Substitutions in a minibinder against L-2,4-diaminobutyric acid acetyltransferase

The target was L-2,4-diaminobutyric acid acetyltransferase from Actinomycetota: MGSPAPADGVDMWRLAVEARTLDANSRYAYVLWCRDFARTSVIARRDDGRAVGYVTGYLRPENGALLIWQVCVDPVARGAGLAGRMLDAVWDQAGAERMETTITPDNASSIRLFTKFAERHDMTIEREDLFGPDLLGDEHEPENLYLIGPIAADKGGNT

The starting design was an 89-residue minibinder: SELMRFKRSMEDLLLPFNEVAKAFKKNPSEELLRKIEALLLMTKEDLEYGIEKYGKLPGFEEAYEESLRDYEEMKKIVAEARKKIAAMQ

Predicted starting complex, target first:
């Protein structure tokens, strides 16, 4: 598995649509994501070339965190830890020190995925309610921001 | 709801756009310009996709007009960023 090229966006779009549990973007958006955000994304393929999973993300310029936008695994590839391996691959590829993602409260599998990622890397995971300054949250289903990073140094710099 | 899914997909593009655009203002670069250009184009394509997918839903027109106003502001921001980069060359 590795960084996508623009043509891989078509396969990412197919996987997102077939999953039916993701908010799929347009096909063209996936193509552009693979072009302009390739270094913070991965695609996984079988030996026969079939795409079976992807992760998309970007580096937040303000703090350098790797924000994970989507994780998708084809049902035929489930049960072998592919999502976790893709997260490890994009983490290693991006070189970030922190990871962020948003997860709805009812998505227990994603919560567990990112919790296990934090555990494997000896990092903390913290949750915050996501209310952007311009968001109208009263009719919006809450999404929680998950923050994964190194174990926080004490405020005095103790190590 | 499907209308909230449309709104979320547009927010998922707008939030990173605003963050990268803020970074561009602080430290202009061709890399940051390419990022906001990509996000602008993705927003345009997802607006068109939203019409196809959600266009008959009650309330879609209001949600679309809100996202369209955001898109038009994004266009202005990218245009100014292009001018800034061109002036630096």
């Amino acid at each position: 598995m590795g960084s996508p090229a623009p043509a891989d966006g078509v396969d990412m779009w197919r996987l997102a649509v077939e999953a039916r549990t993701l908010d799929a973007n347009s096909r063209y958006a996936y193509v552009l994501w693979c072009r302009d955000f390739a270094r913070t994304s991965v695609i996984a393929r079988r030996d026969d070339g079939r795409a079976v999973g992807y992760v998309t993300g970007y580096l937040r310029p303000e703090n350098g965190a790797l924000l994970i936008w989507q994780v998708c695994v084809d049902p035929v590839a489930r049960g072998a830890g592919l999502a976790g391996r893709m997260l490890d691959a994009v983490w290693d590829q991006a070189g970030a020190e922190r990871m962020e993602t948003t997860i709805t409260p009812d998505n227990a599998s994603s919560i567990r995925l990112f919790t296990k990622f934090a555990e494997r890397h000896d990092m903390t995971i913290e949750r915050e309610d996501l209310f952007g300054p311009d968001l109208l949250g009263d009719e919006h289903e809450p999404e929680n921001l998950y923050l994964i990073g190194p174990i926080a140094a004490d405020k005095g710099g103790n190590t | 709801s499907e209308l909230m899914r449309f709104k979320r997909s547009m927010e998922d593009l707008l939030l990173p756009f605003n963050e990268v655009a803020k970074a561009f203002k602080k430290n202009p670069s061709e890399e940051l310009l390419r990022k906001i250009e990509a996000l602008l184009l993705m927003t345009k394509e997802d607006l068109e996709y939203g019409i196809e997918k959600y266009g008959k839903l009650p309330g879609f027109e209001e949600a679309y007009e809100e996202s369209l106003r955001d898109y038009e502001e994004m266009k202005k921001i990218v245009a100014e960023a292009r001018k800034k980069i061109a002036a630096m060359q």

The structures and binding effects described here were model predictions, and experiments might show otherwise.

Two binder helices covered the site. The first ran from the target's acidic Asp23 and Glu143, past its aromatic Trp69 and Tyr58, to Arg60, Pro61 and Glu62. The second lay against a largely hydrophobic target helix bearing Tyr28, Leu32, Trp33 and Phe37, and reached the loop residues Asn25 and Ser26.

The first design changed binder Arg5 to Trp. This first-helix arginine had rested against target Asp23 and formed a salt bridge with it. The variant was predicted to be a weaker binder than the starting design. No reliable bound structure emerged, but a bulky neutral ring was probably a poor replacement for a positive charge beside an acid.

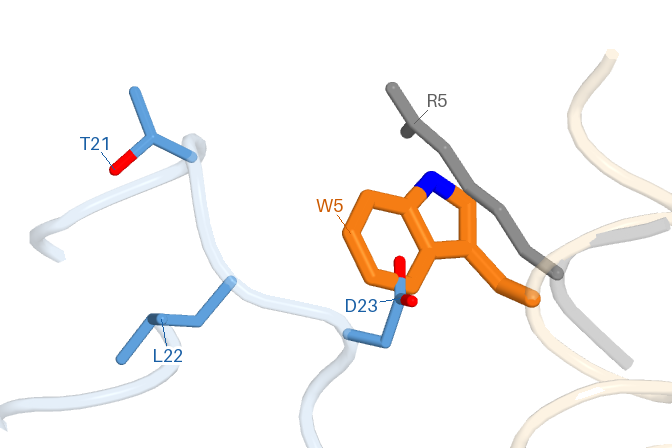
Arg5 to Trp, overlaid on the earlier pose, with the old side chain gray, the new one orange, and target Thr21, Leu22 and Asp23 blue. The close-ups each come from a single predicted structure, whose polar contacts are dashed; the text follows the consensus of the predictions, so the two can differ.

The next design combined Arg5 to Tyr with Pro16 to Ala in the first helix, where the original residues touched target Asp23 and Tyr58, respectively. This form was expected to grip the target less tightly. Its placement was uncertain, and the loss of the charge, of the proline's packing or of both could have been responsible.

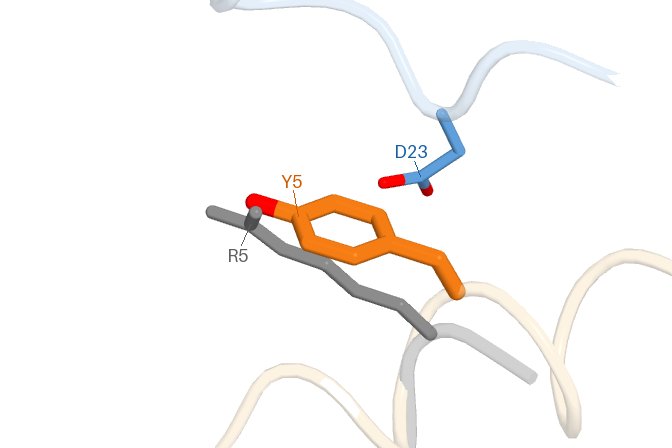
Arg5 to Tyr, overlaid on the earlier pose beside target Asp23.

Farther along that helix, Glu19 to Lys was paired with Lys22 to Leu. Glu19 had hydrogen-bonded to target Tyr58, formed a salt bridge with Arg60 and lain against Pro61 near Glu62, which binder Lys22 only grazed. Predicted binding deteriorated, and the complex could not be modelled with confidence. A lysine facing target Arg60 may have been repelled, although neither substitution was tested alone.

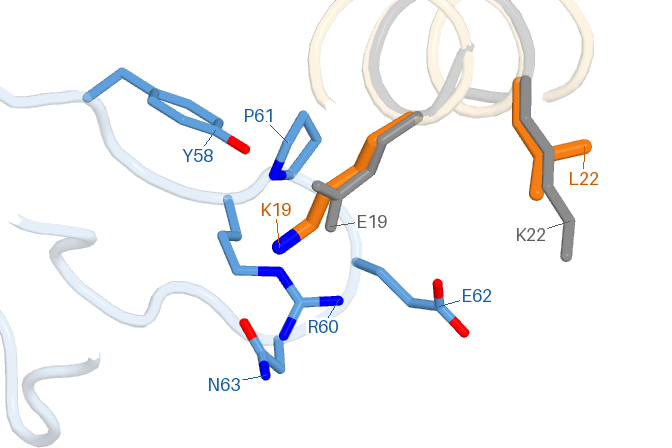
Glu19 to Lys and Lys22 to Leu, overlaid on the earlier pose near target Tyr58, Arg60, Pro61 and Glu62.

Glu31 to Lys altered a second-helix residue that had no consistent contact with the target. The substitution was predicted to render the binder less potent at binding. No dependable pose was obtained, and the contacts did not explain the result.

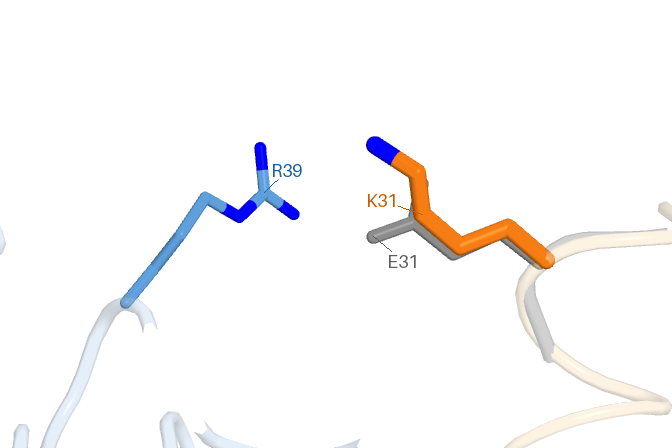
Glu31 to Lys, overlaid on the earlier pose with target Arg39.

Glu19 to Asp shortened the binder acid that met target Tyr58, Arg60 and Pro61. The modelled interface was plausibly far more stable, and this became the best design so far. Asp19 kept the hydrogen bond to Tyr58 and the salt bridge with Arg60, but now packed against Tyr58 instead of Arg60 and Pro61. The shorter, less flexible side chain may have held the same polar partners in a better geometry.

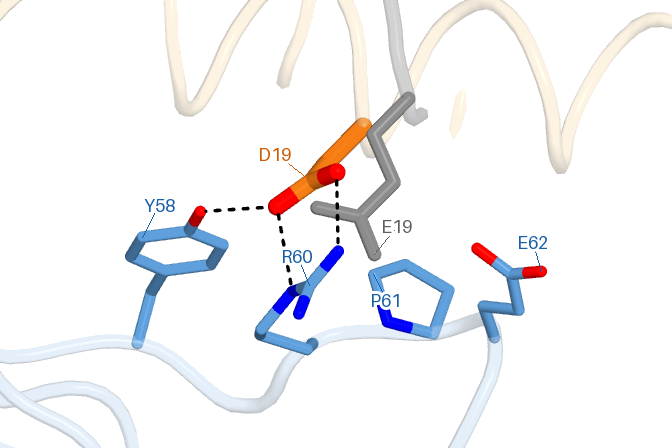
Glu19 to Asp among target Tyr58, Arg60, Pro61 and Glu62.

With Asp19 carried forward, the next design changed Leu15 to Asp, at a first-helix position in light contact with target Tyr58. The variant was predicted to be a far weaker binder than the best design so far, and it could not be placed reliably. An added charge near an aromatic surface may have been costly to desolvate, and aspartate also supports a helix less well than leucine.

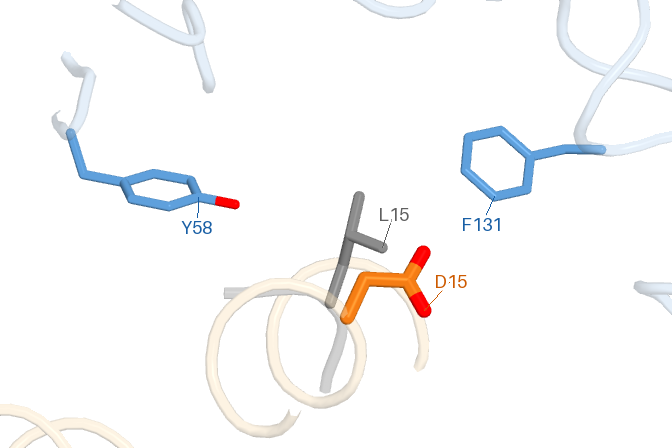
Leu15 to Asp, overlaid on the earlier pose near target Tyr58 and Phe131.

Glu11 to Met replaced a first-helix residue that just reached target Leu136. This form was computed to hold the target less tightly. Met11 found no lasting partner, binder Arg8 stopped packing against target Glu143, and binder Asp12 no longer lay near that acid. Glu11 may have helped to position Arg8, one helical turn away.

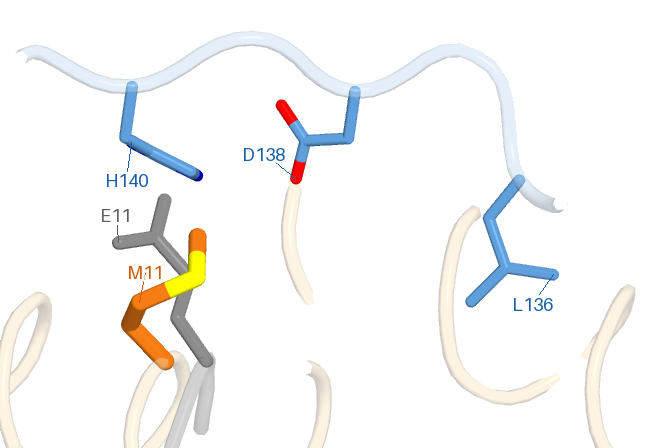
Glu11 to Met with target Leu136, Asp138 and His140.

Arg5 to His changed the binder residue that still lay against target Asp23. Modelled binding declined relative to the best design so far, even though His5 formed a hydrogen bond with Asp23. Together with the tryptophan and tyrosine designs, this suggested that a long, positively charged side chain suited this acidic spot better than a largely neutral ring.

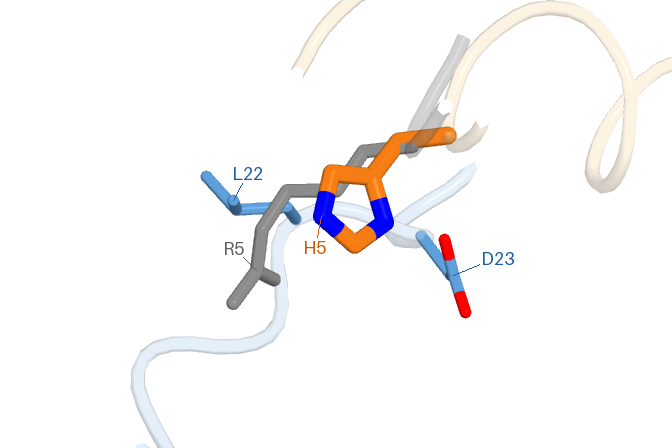
Arg5 to His beside target Leu22 and Asp23.

Asp12 to Asn and Glu45 to Tyr were made together, one in each interface helix. Asp12 had contacted target Trp69 close to the like-charged Glu143, and Glu45 had rested on target Tyr28. The pair was predicted to make the binder more potent at binding, and both were kept. Asn12 retained the packing and backbone hydrogen bond with Trp69 without the repulsion, while Tyr45 reached target Leu32 as well as Tyr28. Binder Val20 also gained contact with target Pro61, although binder Arg8 lost its packing against Glu143. Charge relief, broader hydrophobic contact or both could have accounted for the gain.

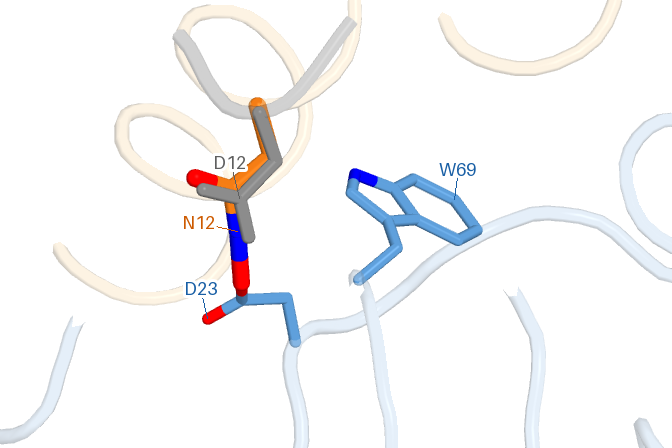
Asp12 to Asn with target Asp23 and Trp69.

On that background, Asp46 to Thr replaced a second-helix acid that hydrogen-bonded to target Asn25 and Ser26, including the Ser26 backbone. The predicted interface was plausibly much less stable. Thr46 only brushed Asn25, Ser26 and Ala29, and binder Asn12 lost its backbone hydrogen bond to target Trp69. A single hydroxyl apparently could not replace a carboxylate that accepted hydrogen bonds across the loop.

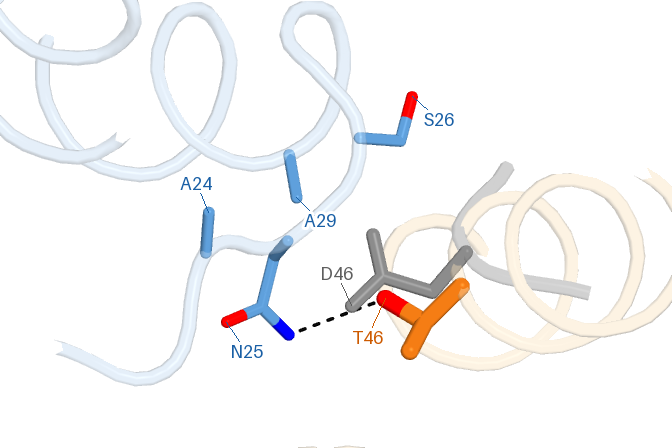
Asp46 to Thr facing target Ala24, Asn25, Ser26 and Ala29.

Another design joined Asp19 to Trp with Ala38 to Tyr. Asp19 had engaged target Tyr58 and Arg60, while Ala38, in the second helix, sat against target Asp36. The variant was expected to be a much weaker binder. It gave no trustworthy pose, so the loss of the acid's polar bonds could not be separated from possible crowding by either large ring.

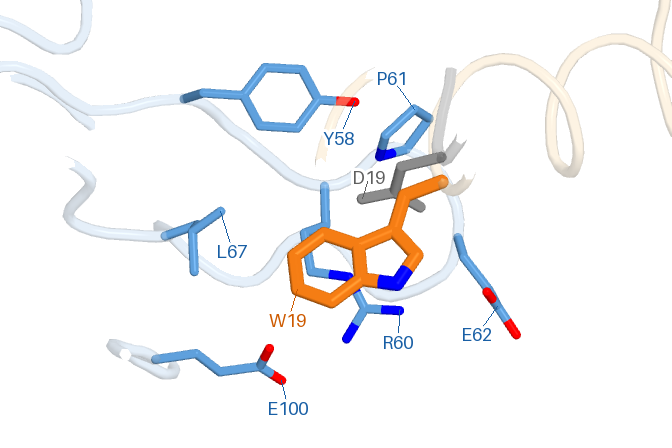
Asp19 to Trp, overlaid on the earlier pose near target Tyr58, Arg60, Pro61 and Leu67.

Ser9 to Ala was combined with Tyr45 to Ile. Ser9, in the first helix, had skimmed target Asp23, Ala24 and Asn25, and Tyr45 had covered target Tyr28 and Leu32. This form was predicted to grip less tightly. Ala9 packed against Ala24 and made a backbone hydrogen bond to Asn25, and some packing was gained elsewhere, but Ile45 reached only Tyr28. Losing the tyrosine's contact with Leu32 may have outweighed those gains, although the two effects were not isolated.

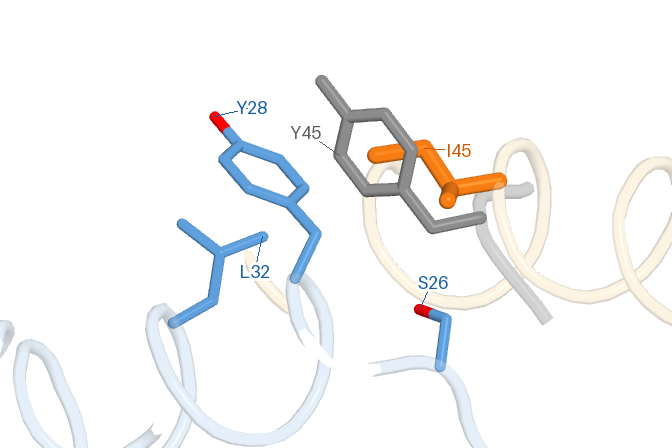
Tyr45 to Ile with target Ser26, Tyr28 and Leu32.

Asp46 to Glu lengthened the binder acid bonded to target Asn25 and Ser26. Predicted binding deteriorated sharply. Glu46 made the same kinds of hydrogen bond and binder Arg5 regained its salt bridge with target Asp23, while binder Tyr45 lost its packing against target Leu32. These contacts did not explain so large a drop, but the extra length may have strained the fit of the second helix. As with threonine, the result pointed to a need for both aspartate's carboxylate and its short reach.

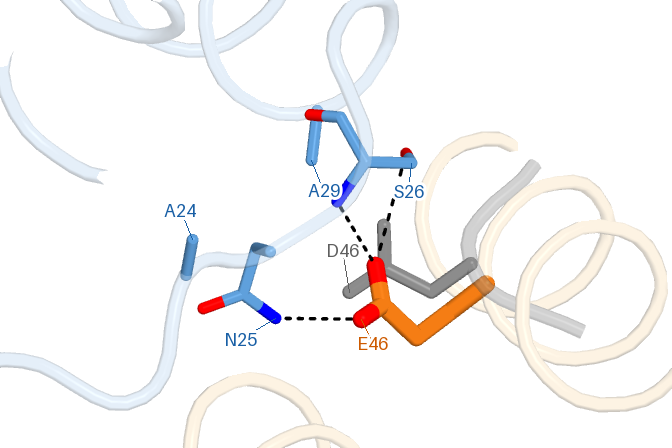
Asp46 to Glu facing target Ala24, Asn25, Ser26 and Ala29.

Ser9 to Ile enlarged the binder residue that lightly touched target Asp23, Ala24 and Asn25. The substitution was computed to render the binder more potent at binding, and it was carried forward. Ile9 packed against that whole stretch of loop, although binder Tyr49 lost contact with Ala24. The branched hydrophobic side chain probably filled space that serine had left open.

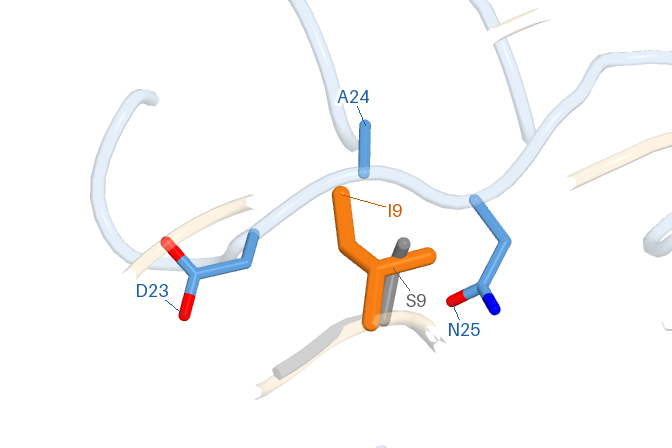
Ser9 to Ile beside target Asp23, Ala24 and Asn25.

Ile9 to Val removed one carbon from the side chain lying on that target loop. The modelled interface was plausibly about as stable as before, and Ile9 was retained. Val9 packed against Asp23 and Asn25 but not Ala24, and binder Tyr49 gained a hydrogen bond to target Trp13. Either branched residue appeared large enough for the position.

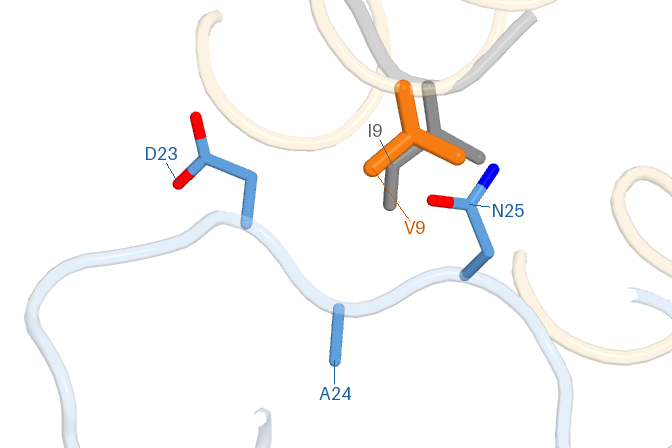
Ile9 to Val beside target Asp23, Ala24 and Asn25.

The best design overall carried Ser9 to Ile, Asp12 to Asn, Glu19 to Asp and Glu45 to Tyr. Its interface was modelled with confidence, and it was predicted to bind far better than the starting design.

Its sequence was: SELMRFKRIMENLLLPFNDVAKAFKKNPSEELLRKIEALLLMTKYDLEYGIEKYGKLPGFEEAYEESLRDYEEMKKIVAEARKKIAAMQ

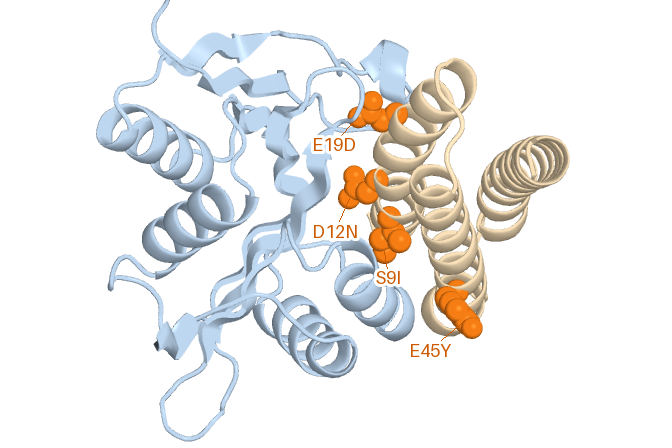
The whole final complex, with the target pale blue, the binder pale orange and the side chains that differ from the start as orange spheres.

Against this target, the predictions favored two short acids as polar anchors: binder Asp19 against target Tyr58 and Arg60, and binder Asp46 against target Asn25 and Ser26. Glutamate fared far worse at both positions, so length appeared to matter as well as charge. They also favored arginine at binder position 5 beside target Asp23, isoleucine or valine at position 9 on the same loop, and, as a pair, neutral Asn12 at target Trp69 with aromatic Tyr45 across target Tyr28 and Leu32. Binder Leu39, Leu41 and Met42 covered the hydrophobic target helix in the final model but were never varied.

The predictions disfavored rings at binder position 5, aspartate at 15 and threonine at 46, along with the paired substitutions that put lysine or tryptophan at 19. They also favored keeping binder Glu11, Leu15 and Glu31, which indicated that a residue with little direct contact was not necessarily free to change.